User: Which surface of deoxycytidine triphosphate deaminase from Brachyspira does this 69-residue minibinder cover?

Target: MILSGLEIEKNLGKDIIIEPFNRKQLNSNSYNVKLHNKLLVYKDNVLDMKKPNSVKEIIIPESGYELKPNELYLGRTLEYTNTKKFVPMIEGRSSIGRLGIFIHITAGFGDVGFAGYWTLEIFCIKPIIIYPGVEIAQLYYHTIDGEYEEYTSSKYQNNTDVQPSMLYKDFK

Starting binder: SFIDPSLTPAEQRAQNAEYIVLNRGFLRRMRAEVRWLERQGLAGSPRHDYVAALVEALEDAIAELEALQ

Predicted structure:
């Protein structure tokens, strides 16, 4: 079951935290989230999953930044979220999809109890100019059946900024 | 536009040929996902509408790339 926008709003300050919250970003079954101005791009031509891999930082100017097609950009939501009781999901908007912009090429599945800013995996099929503060993605919330364990400790919990892959920590 | 003035015509054709291959792969996957979501009764969900929009963008991009070759 997906929460309606009214149910998202009813849960604000309780099991759903979205900061900042602007009611104009609320849809019938989701909440639009804005793009923060910071992007990361991996510097190396070949990534090694056993390494932290170096990144280059890009600050999207108010005048816009041209994304190159078929390159991976890591961004983040402007909004902080903290979700209990529900499974938070993030997806691109249809208007963003019409511009050929992939957000989370596979799926934006969150855990119950996740707190922080969402890292966005951004990929475009045509050159496109993007702007800071654009409503680039949307949050929606699934109910969960049965007992669940809260998300308590993870590579990405309580992140304060854009996070590159932490997979290298799985190798010891 | 897929035209990059820093590339020679031969480099541009090679890059666009690569983009066609990649975008056709994306298109097959996205079309399959749209069909799967519809079978699950999820037409009109946030994911369905977004992926359906990507399918249209991919079809247009492939047509544009093919016309440039």
């Amino acid at each position: 079951m997906i929460l309606s926008g009214l149910e998202i709003e009813k849960n604000l300050g309780k099991d759903i935290i979205i900061e900042p919250f602007n009611r104009k970003q609320l849809n019938s079954n989701s909440y639009n989230v804005k793009l923060h101005n910071k992007l990361l791009v991996y510097k190396d031509n070949v990534l090694d999953m056993k390494k932290p891999n170096s990144v280059k930082e890009i600050i999207i100017p108010e005048s816009g930044y041209e994304l190159k097609p078929n390159e991976l950009y890591l961004g983040r939501t402007l909004e902080y979220t903290n979700t209990k009781k529900f499974v938070p999901m993030i997806e691109g908007r249809s208007s963003i999809g019409r511009l050929g912009i992939f957000i989370h090429i596979t799926a934006g599945f969150g855990d119950v109890g996740f707190a922080g800013y969402w890292t966005l995996e951004i990929f475009c099929i045509k050159p496109i100019i993007i702007y800071p503060g654009v409503e680039i993605a949307q949050l929606y919330y699934h109910t969960i059946d049965g007992e669940y364990e809260e998300y308590t400790s993870s590579k990405y919990q309580n992140n304060t900024d854009v996070q590159p892959s932490m997979l290298y920590k799985d190798f010891k | 536009s897929f035209i990059d003035p820093s590339l020679t015509p031969a480099e541009q054709r090679a890059q666009n040929a690569e983009y066609i291959v990649l975008n056709r792969g994306f298109l097959r996957r996205m079309r399959a996902e749209v069909r799967w979501l519809e079978r699950q009764g999820l037409a009109g969900s946030p994911r369905h509408d977004y992926v359906a929009a990507l399918v249209e963008a991919l079809e247009d991009a492939i047509a544009e790339l093919e016309a440039l070759q």

Advisor: It covers the target's glycine-rich stretch from Glu91 to Ile103, a hydrophobic patch around Phe123 and Ile125, and the loop bearing Pro69 and Asn70. The binder's second helix lies along the glycine-rich stretch and reaches target Ile125 and Lys126, while its first helix meets the Pro69 loop, Phe102 and Phe123. Every structure and effect on binding described here comes from computation, not experiment.

User: What does changing binder Asn23 to Met do?

Advisor: Predicted affinity is lower. Asn23, in the first helix, only grazes target Ile125, whereas Met rests against it. That added hydrophobic contact does not explain the decline. The starting design remains the incumbent, the best so far, on which new changes are made.

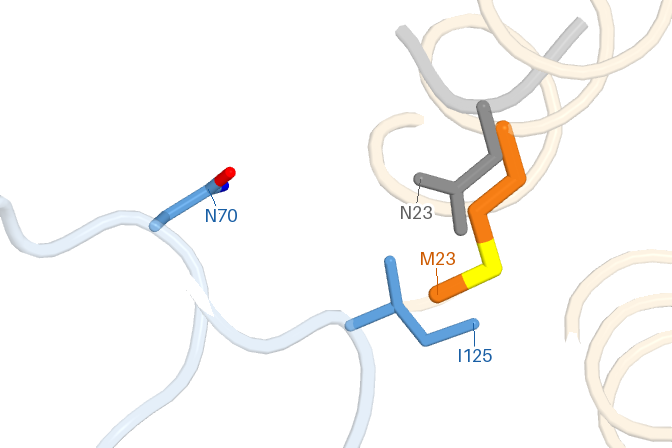
Binder Asn23 to Met near target Asn70 and Ile125, with the old side chain gray, the new one orange and target residues blue. These views use one predicted model apiece and draw its polar contacts as dashes; the description keeps to bonds found in a majority of the models.

User: What about Met30 to Phe, Glu56 to Asp and Ala61 to Val together?

Advisor: This design ranks about level with the incumbent, which stays. In the first helix, Phe30 lies against target Phe102 as Met did. In the second, Asp56 forms a salt bridge with target Arg98, where Glu had no stable partner, and Val61 adds target Lys126 to its Ile125 contact. Binder Phe2 loses Ile125, so gains and losses may cancel.

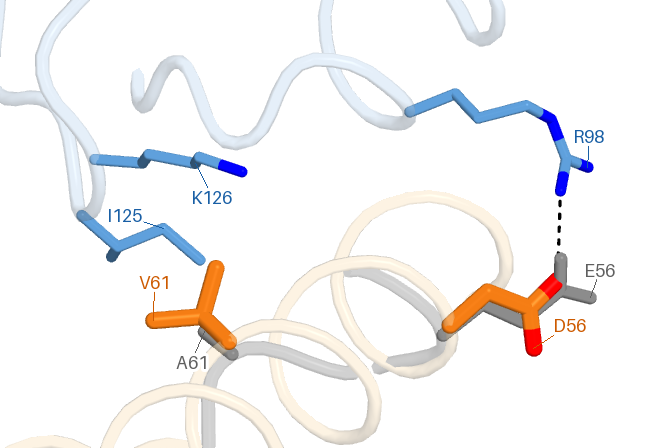
Binder Ala61 to Val and Glu56 to Asp, with target Arg98, Ile125 and Lys126.

User: How does Ala53 to Met fare?

Advisor: It is predicted to impair binding and is dropped. Either side chain on the second helix sits against target Ser94, Gly97 and Arg98. Elsewhere, binder Leu22 gains target Asn70 and binder Ala61 loses target Ile125, suggesting that extra bulk in a tight spot shifts the binder.

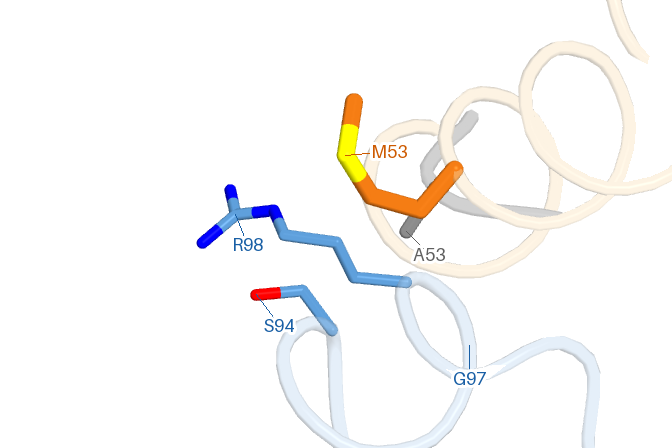
Binder Ala53 to Met beside target Ser94, Gly97 and Arg98.

User: And Tyr50 to Trp?

Advisor: The design scores far below the incumbent. Tyr50, in the second helix, lies against target Gly92, Arg93 and Gly97 and hydrogen-bonds to the backbone of Ile101 and Ile103. Trp gives up those bonds and Gly97, while pressing on target Phe102 and Ile103. Its double ring probably fits this site poorly.

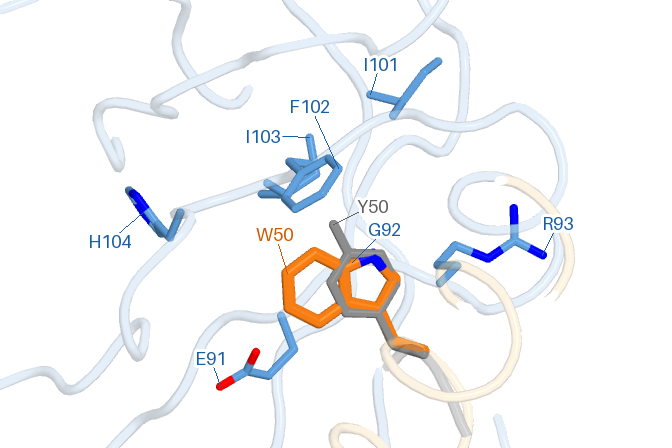
Binder Tyr50 to Trp among target Gly92, Arg93, Ile101, Phe102 and Ile103.

User: What happens with Asn23 to Tyr?

Advisor: Predicted affinity is higher, making this the incumbent. Where Asn only brushed target Ile125, Tyr nestles against both Ile125 and Asn70, hydrogen-bonding to Asn70 and the Ile125 backbone, although binder Phe26 loses target Phe102. A ring with a polar tip seems to link the two target loops in a way Met cannot.

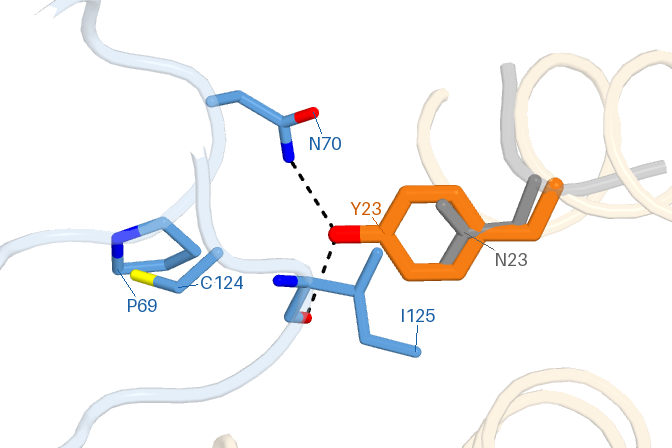
Binder Asn23 to Tyr, with target Pro69, Asn70, Cys124 and Ile125.

User: With Tyr23 in place, what of Tyr19 to Phe, Gly44 to Ser and Ala57 to Leu?

Advisor: That design ranks far lower and is discarded. In the incumbent, first-helix Tyr19 rests on target Pro69 and Asn70, loop residue Gly44 skims target Asn29, and second-helix Ala57 meets target Arg98. The altered binder cannot be placed reliably, so there are no new contacts to interpret, and no single change can be blamed.

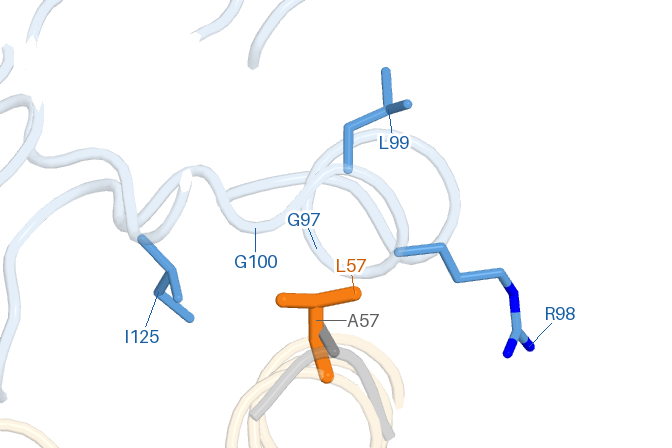
Binder Ala57 to Leu, with target Gly97, Arg98, Leu99 and Gly100.

User: And Phe2 to Val, Tyr19 to Met and Ala57 to Leu?

Advisor: This also scores far below the incumbent. Beforehand, Phe2 in the binder's opening loop touches target Lys126, with Tyr19 and Ala57 placed as just described. Afterward, the binding arrangement is uncertain. Both designs contain Leu57, which might crowd the target helix at Arg98, but both also replace Tyr19, so the cause is unresolved.

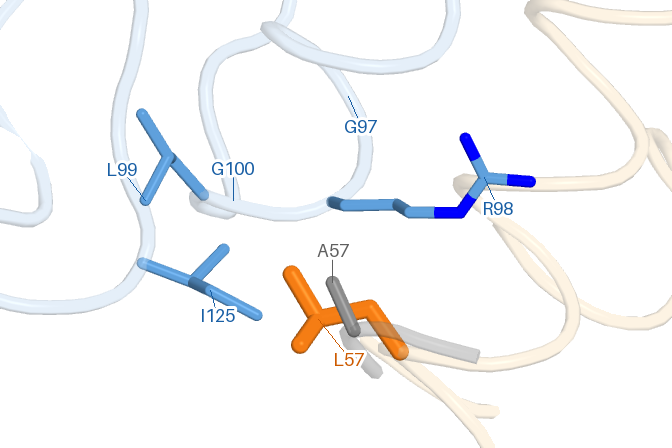
Binder Ala57 to Leu near target Gly97 through Gly100 and Ile125.

User: What do Tyr19 to Trp and Ala61 to Val do?

Advisor: Together they are predicted to boost binding, and both carry forward. Trp19 keeps the contacts with target Pro69 and Asn70, offering a broader ring of the kind that stacks well on proline. Val61 engages target Ile125 and Lys126, where Ala now scarcely reaches Ile125. Either change, or both, could account for the gain.

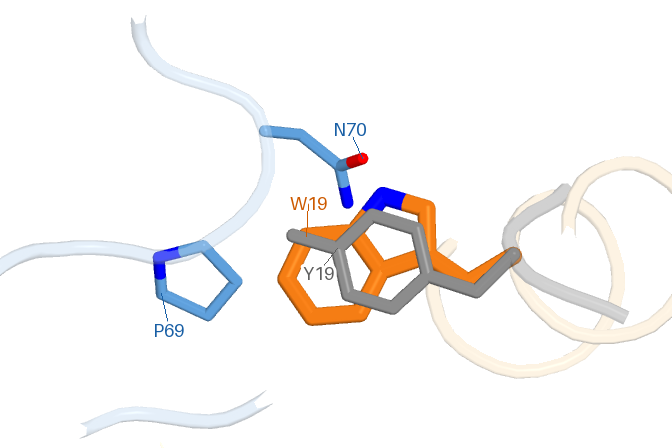
Binder Tyr19 to Trp beside target Pro69 and Asn70.

User: How about Glu56 to Trp with Val61 to Tyr?

Advisor: Predicted affinity is lower, so neither is kept. In this incumbent, Glu56 has a salt bridge with target Arg98, which Trp replaces with an uncharged contact. Tyr61 touches target Ile125 and Lys126 as Val does, and binder Leu54 loses target Gly100. The larger rings may disturb how the second helix sits.

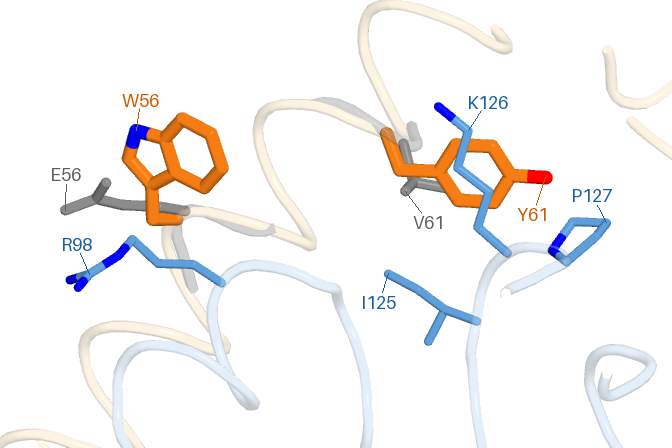
Binder Val61 to Tyr and Glu56 to Trp, with target Arg98, Ile125, Lys126 and Pro127.

User: What does Tyr50 to Phe do?

Advisor: Predicted binding is essentially unchanged, and Tyr stays. Phe cannot hydrogen-bond to the target backbone, but it keeps target Glu91, Gly92 and Gly97 and adds packing with Arg93, Phe102 and Ile103. Binder Arg47 loses its packing with Glu91. The ring's fit appears to matter more than its hydroxyl.

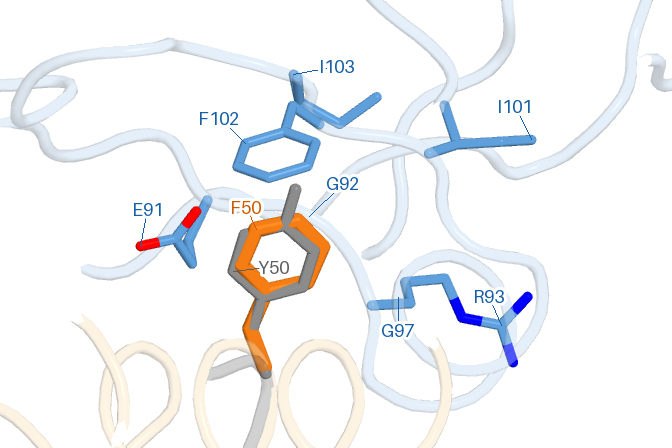
Binder Tyr50 to Phe among target Glu91, Gly92, Arg93, Gly97, Phe102 and Ile103.

User: And Leu54 to Ala with Leu58 to Gln?

Advisor: The pair is predicted to diminish binding, so both leucines remain. Leu54, midway along the second helix, covers target Gly97, Gly100 and Phe102, while Ala hardly reaches Gly97 and Phe102. Gln58 still meets target Ile125, but sets a polar group by a greasy side chain. Weaker hydrophobic packing is a plausible cause, even though binder Met30 gains contact with Phe102.

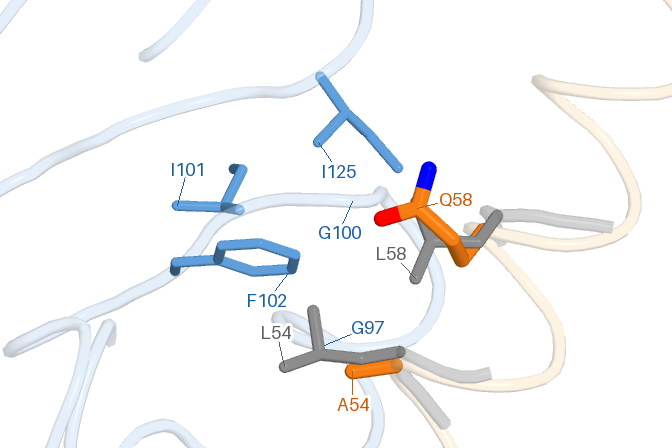
Binder Leu54 to Ala and Leu58 to Gln, with target Gly97, Gly100, Phe102 and Ile125.

User: What about Leu58 to Ile alone?

Advisor: It ranks alongside the incumbent and is not adopted. Both isomers lean on target Ile125, and binder Phe26 picks up target Phe102 and Ile125. Similar size and hydrophobicity probably make the two interchangeable here.

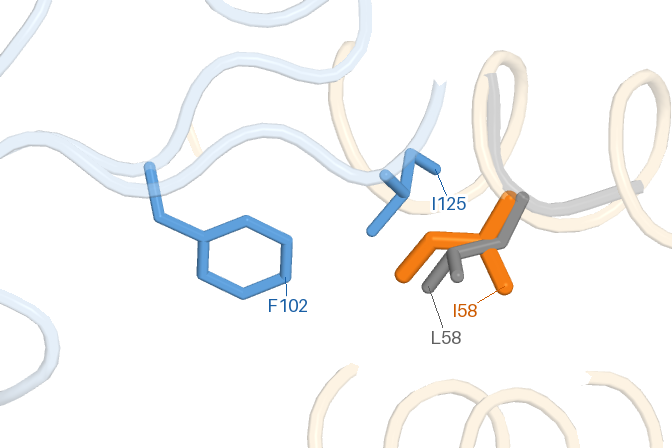
Binder Leu58 to Ile near target Phe102 and Ile125.

User: How do Tyr50 to Trp and Glu64 to Arg fare?

Advisor: Predicted affinity is much lower, and the incumbent holds. Trp50 again loses target Gly97 and the backbone hydrogen bonds. Late in the second helix, Arg64 puts a positive charge near target Lys126, where Glu made a salt bridge. Binder Asp60 pairs with that lysine instead, binder Arg47 gains a backbone hydrogen bond with target Glu91, and binder Leu54 loses target Gly100. Since Trp50 alone already carries a large penalty, the cost of Arg64 is unclear.

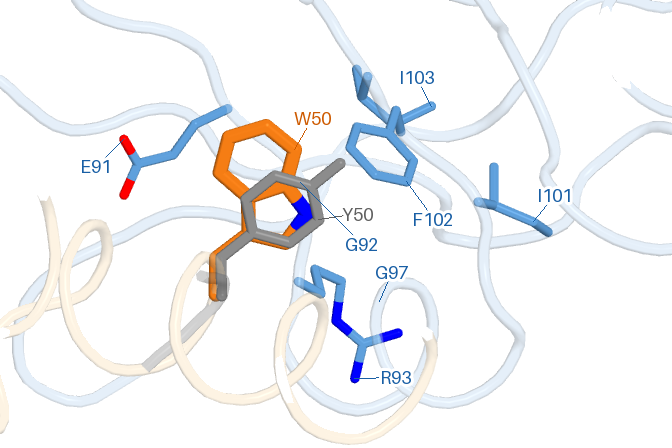
Binder Tyr50 to Trp, with target Glu91 through Arg93, Gly97 and Ile101 through Ile103.

User: And Glu56 to Asp by itself?

Advisor: The design scores about the same, so Glu stays. The shorter Asp still touches target Arg98 but lacks the salt bridge here, which suggests that this pairing contributes little.

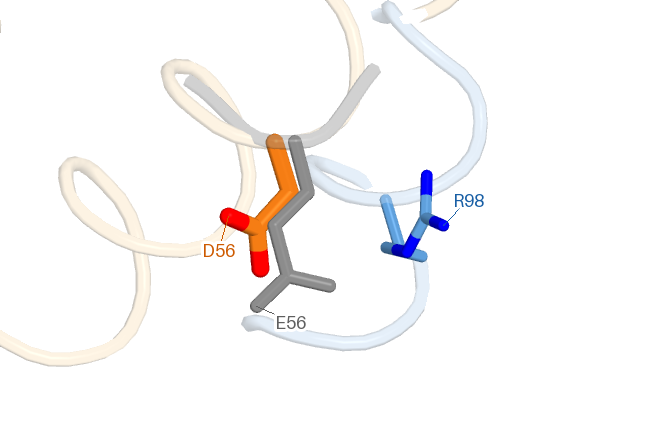
Binder Glu56 to Asp beside target Arg98.

User: What comes of Gln15 to Arg, Glu18 to Arg and Leu22 to Met?

Advisor: They are predicted to improve binding, and all three first-helix changes enter the incumbent. Positions 15 and 18 have no persistent target contact before or after, and Met22 only grazes target Asn70, as Leu did. The binder becomes more positively charged, but the contacts do not explain the gain.

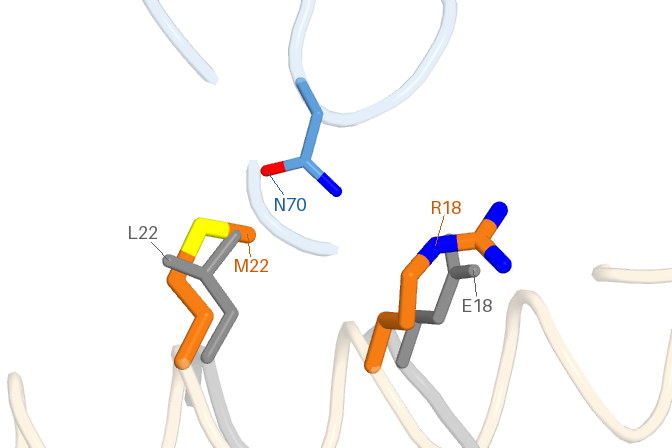
Binder Leu22 to Met and Glu18 to Arg, with target Asn70.

User: What about Tyr50 to Leu with Leu58 to Val?

Advisor: This design ranks far lower and is set aside. Leu50 keeps only target Glu91 and Gly92, losing Arg93, Gly97 and the backbone hydrogen bonds, while Val58 still touches target Ile125. Binder Pro46, Arg47 and Ala53 lose packing with target Tyr140, Glu91 and Gly97, respectively. Removing the ring probably loosens this end of the helix, though Val58 may contribute.

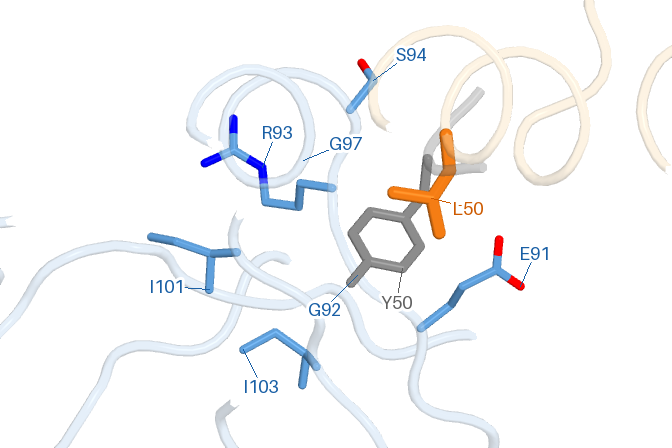
Binder Tyr50 to Leu among target Glu91 through Ser94, Gly97, Ile101 and Ile103.

User: Which design is best overall?

Advisor: The incumbent carrying Gln15 to Arg, Glu18 to Arg, Tyr19 to Trp, Leu22 to Met, Asn23 to Tyr and Ala61 to Val. It ranks far higher than the start, and its interface is predicted with confidence.

Final binder: SFIDPSLTPAEQRARNARWIVMYRGFLRRMRAEVRWLERQGLAGSPRHDYVAALVEALEDVIAELEALQ

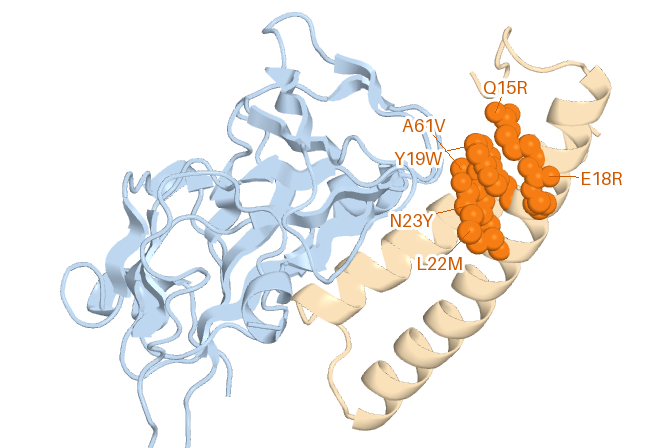
The whole final complex, with the target pale blue, the binder pale orange and side chains that differ from the start as orange spheres.

User: So what does this target want from a binder?

Advisor: On the first helix, the predictions favor Tyr23 linking target Asn70 and Ile125. Trp19 over target Pro69 is favored jointly with second-helix Val61 against target Ile125 and Lys126. Arg15, Arg18 and Met22 are favored as a group, for unclear reasons.

On the second helix, they favor a single aromatic ring, Tyr or Phe, at position 50 against target Gly92 and Gly97, a small residue at 53, and hydrophobic side chains at 54 and 58, with Leu or Ile serving at 58. Either Glu or Asp suits 56. Binder Arg47 and Glu64 complement target Glu91 and Lys126, though neither is tested alone.

The predictions argue against Trp at 50 and Met at 23 or 53. On the less certain evidence of combined changes, they also disfavor Leu at 50 or 57, large rings at 56 and 61, and trading the leucines at 54 and 58 for small or polar residues.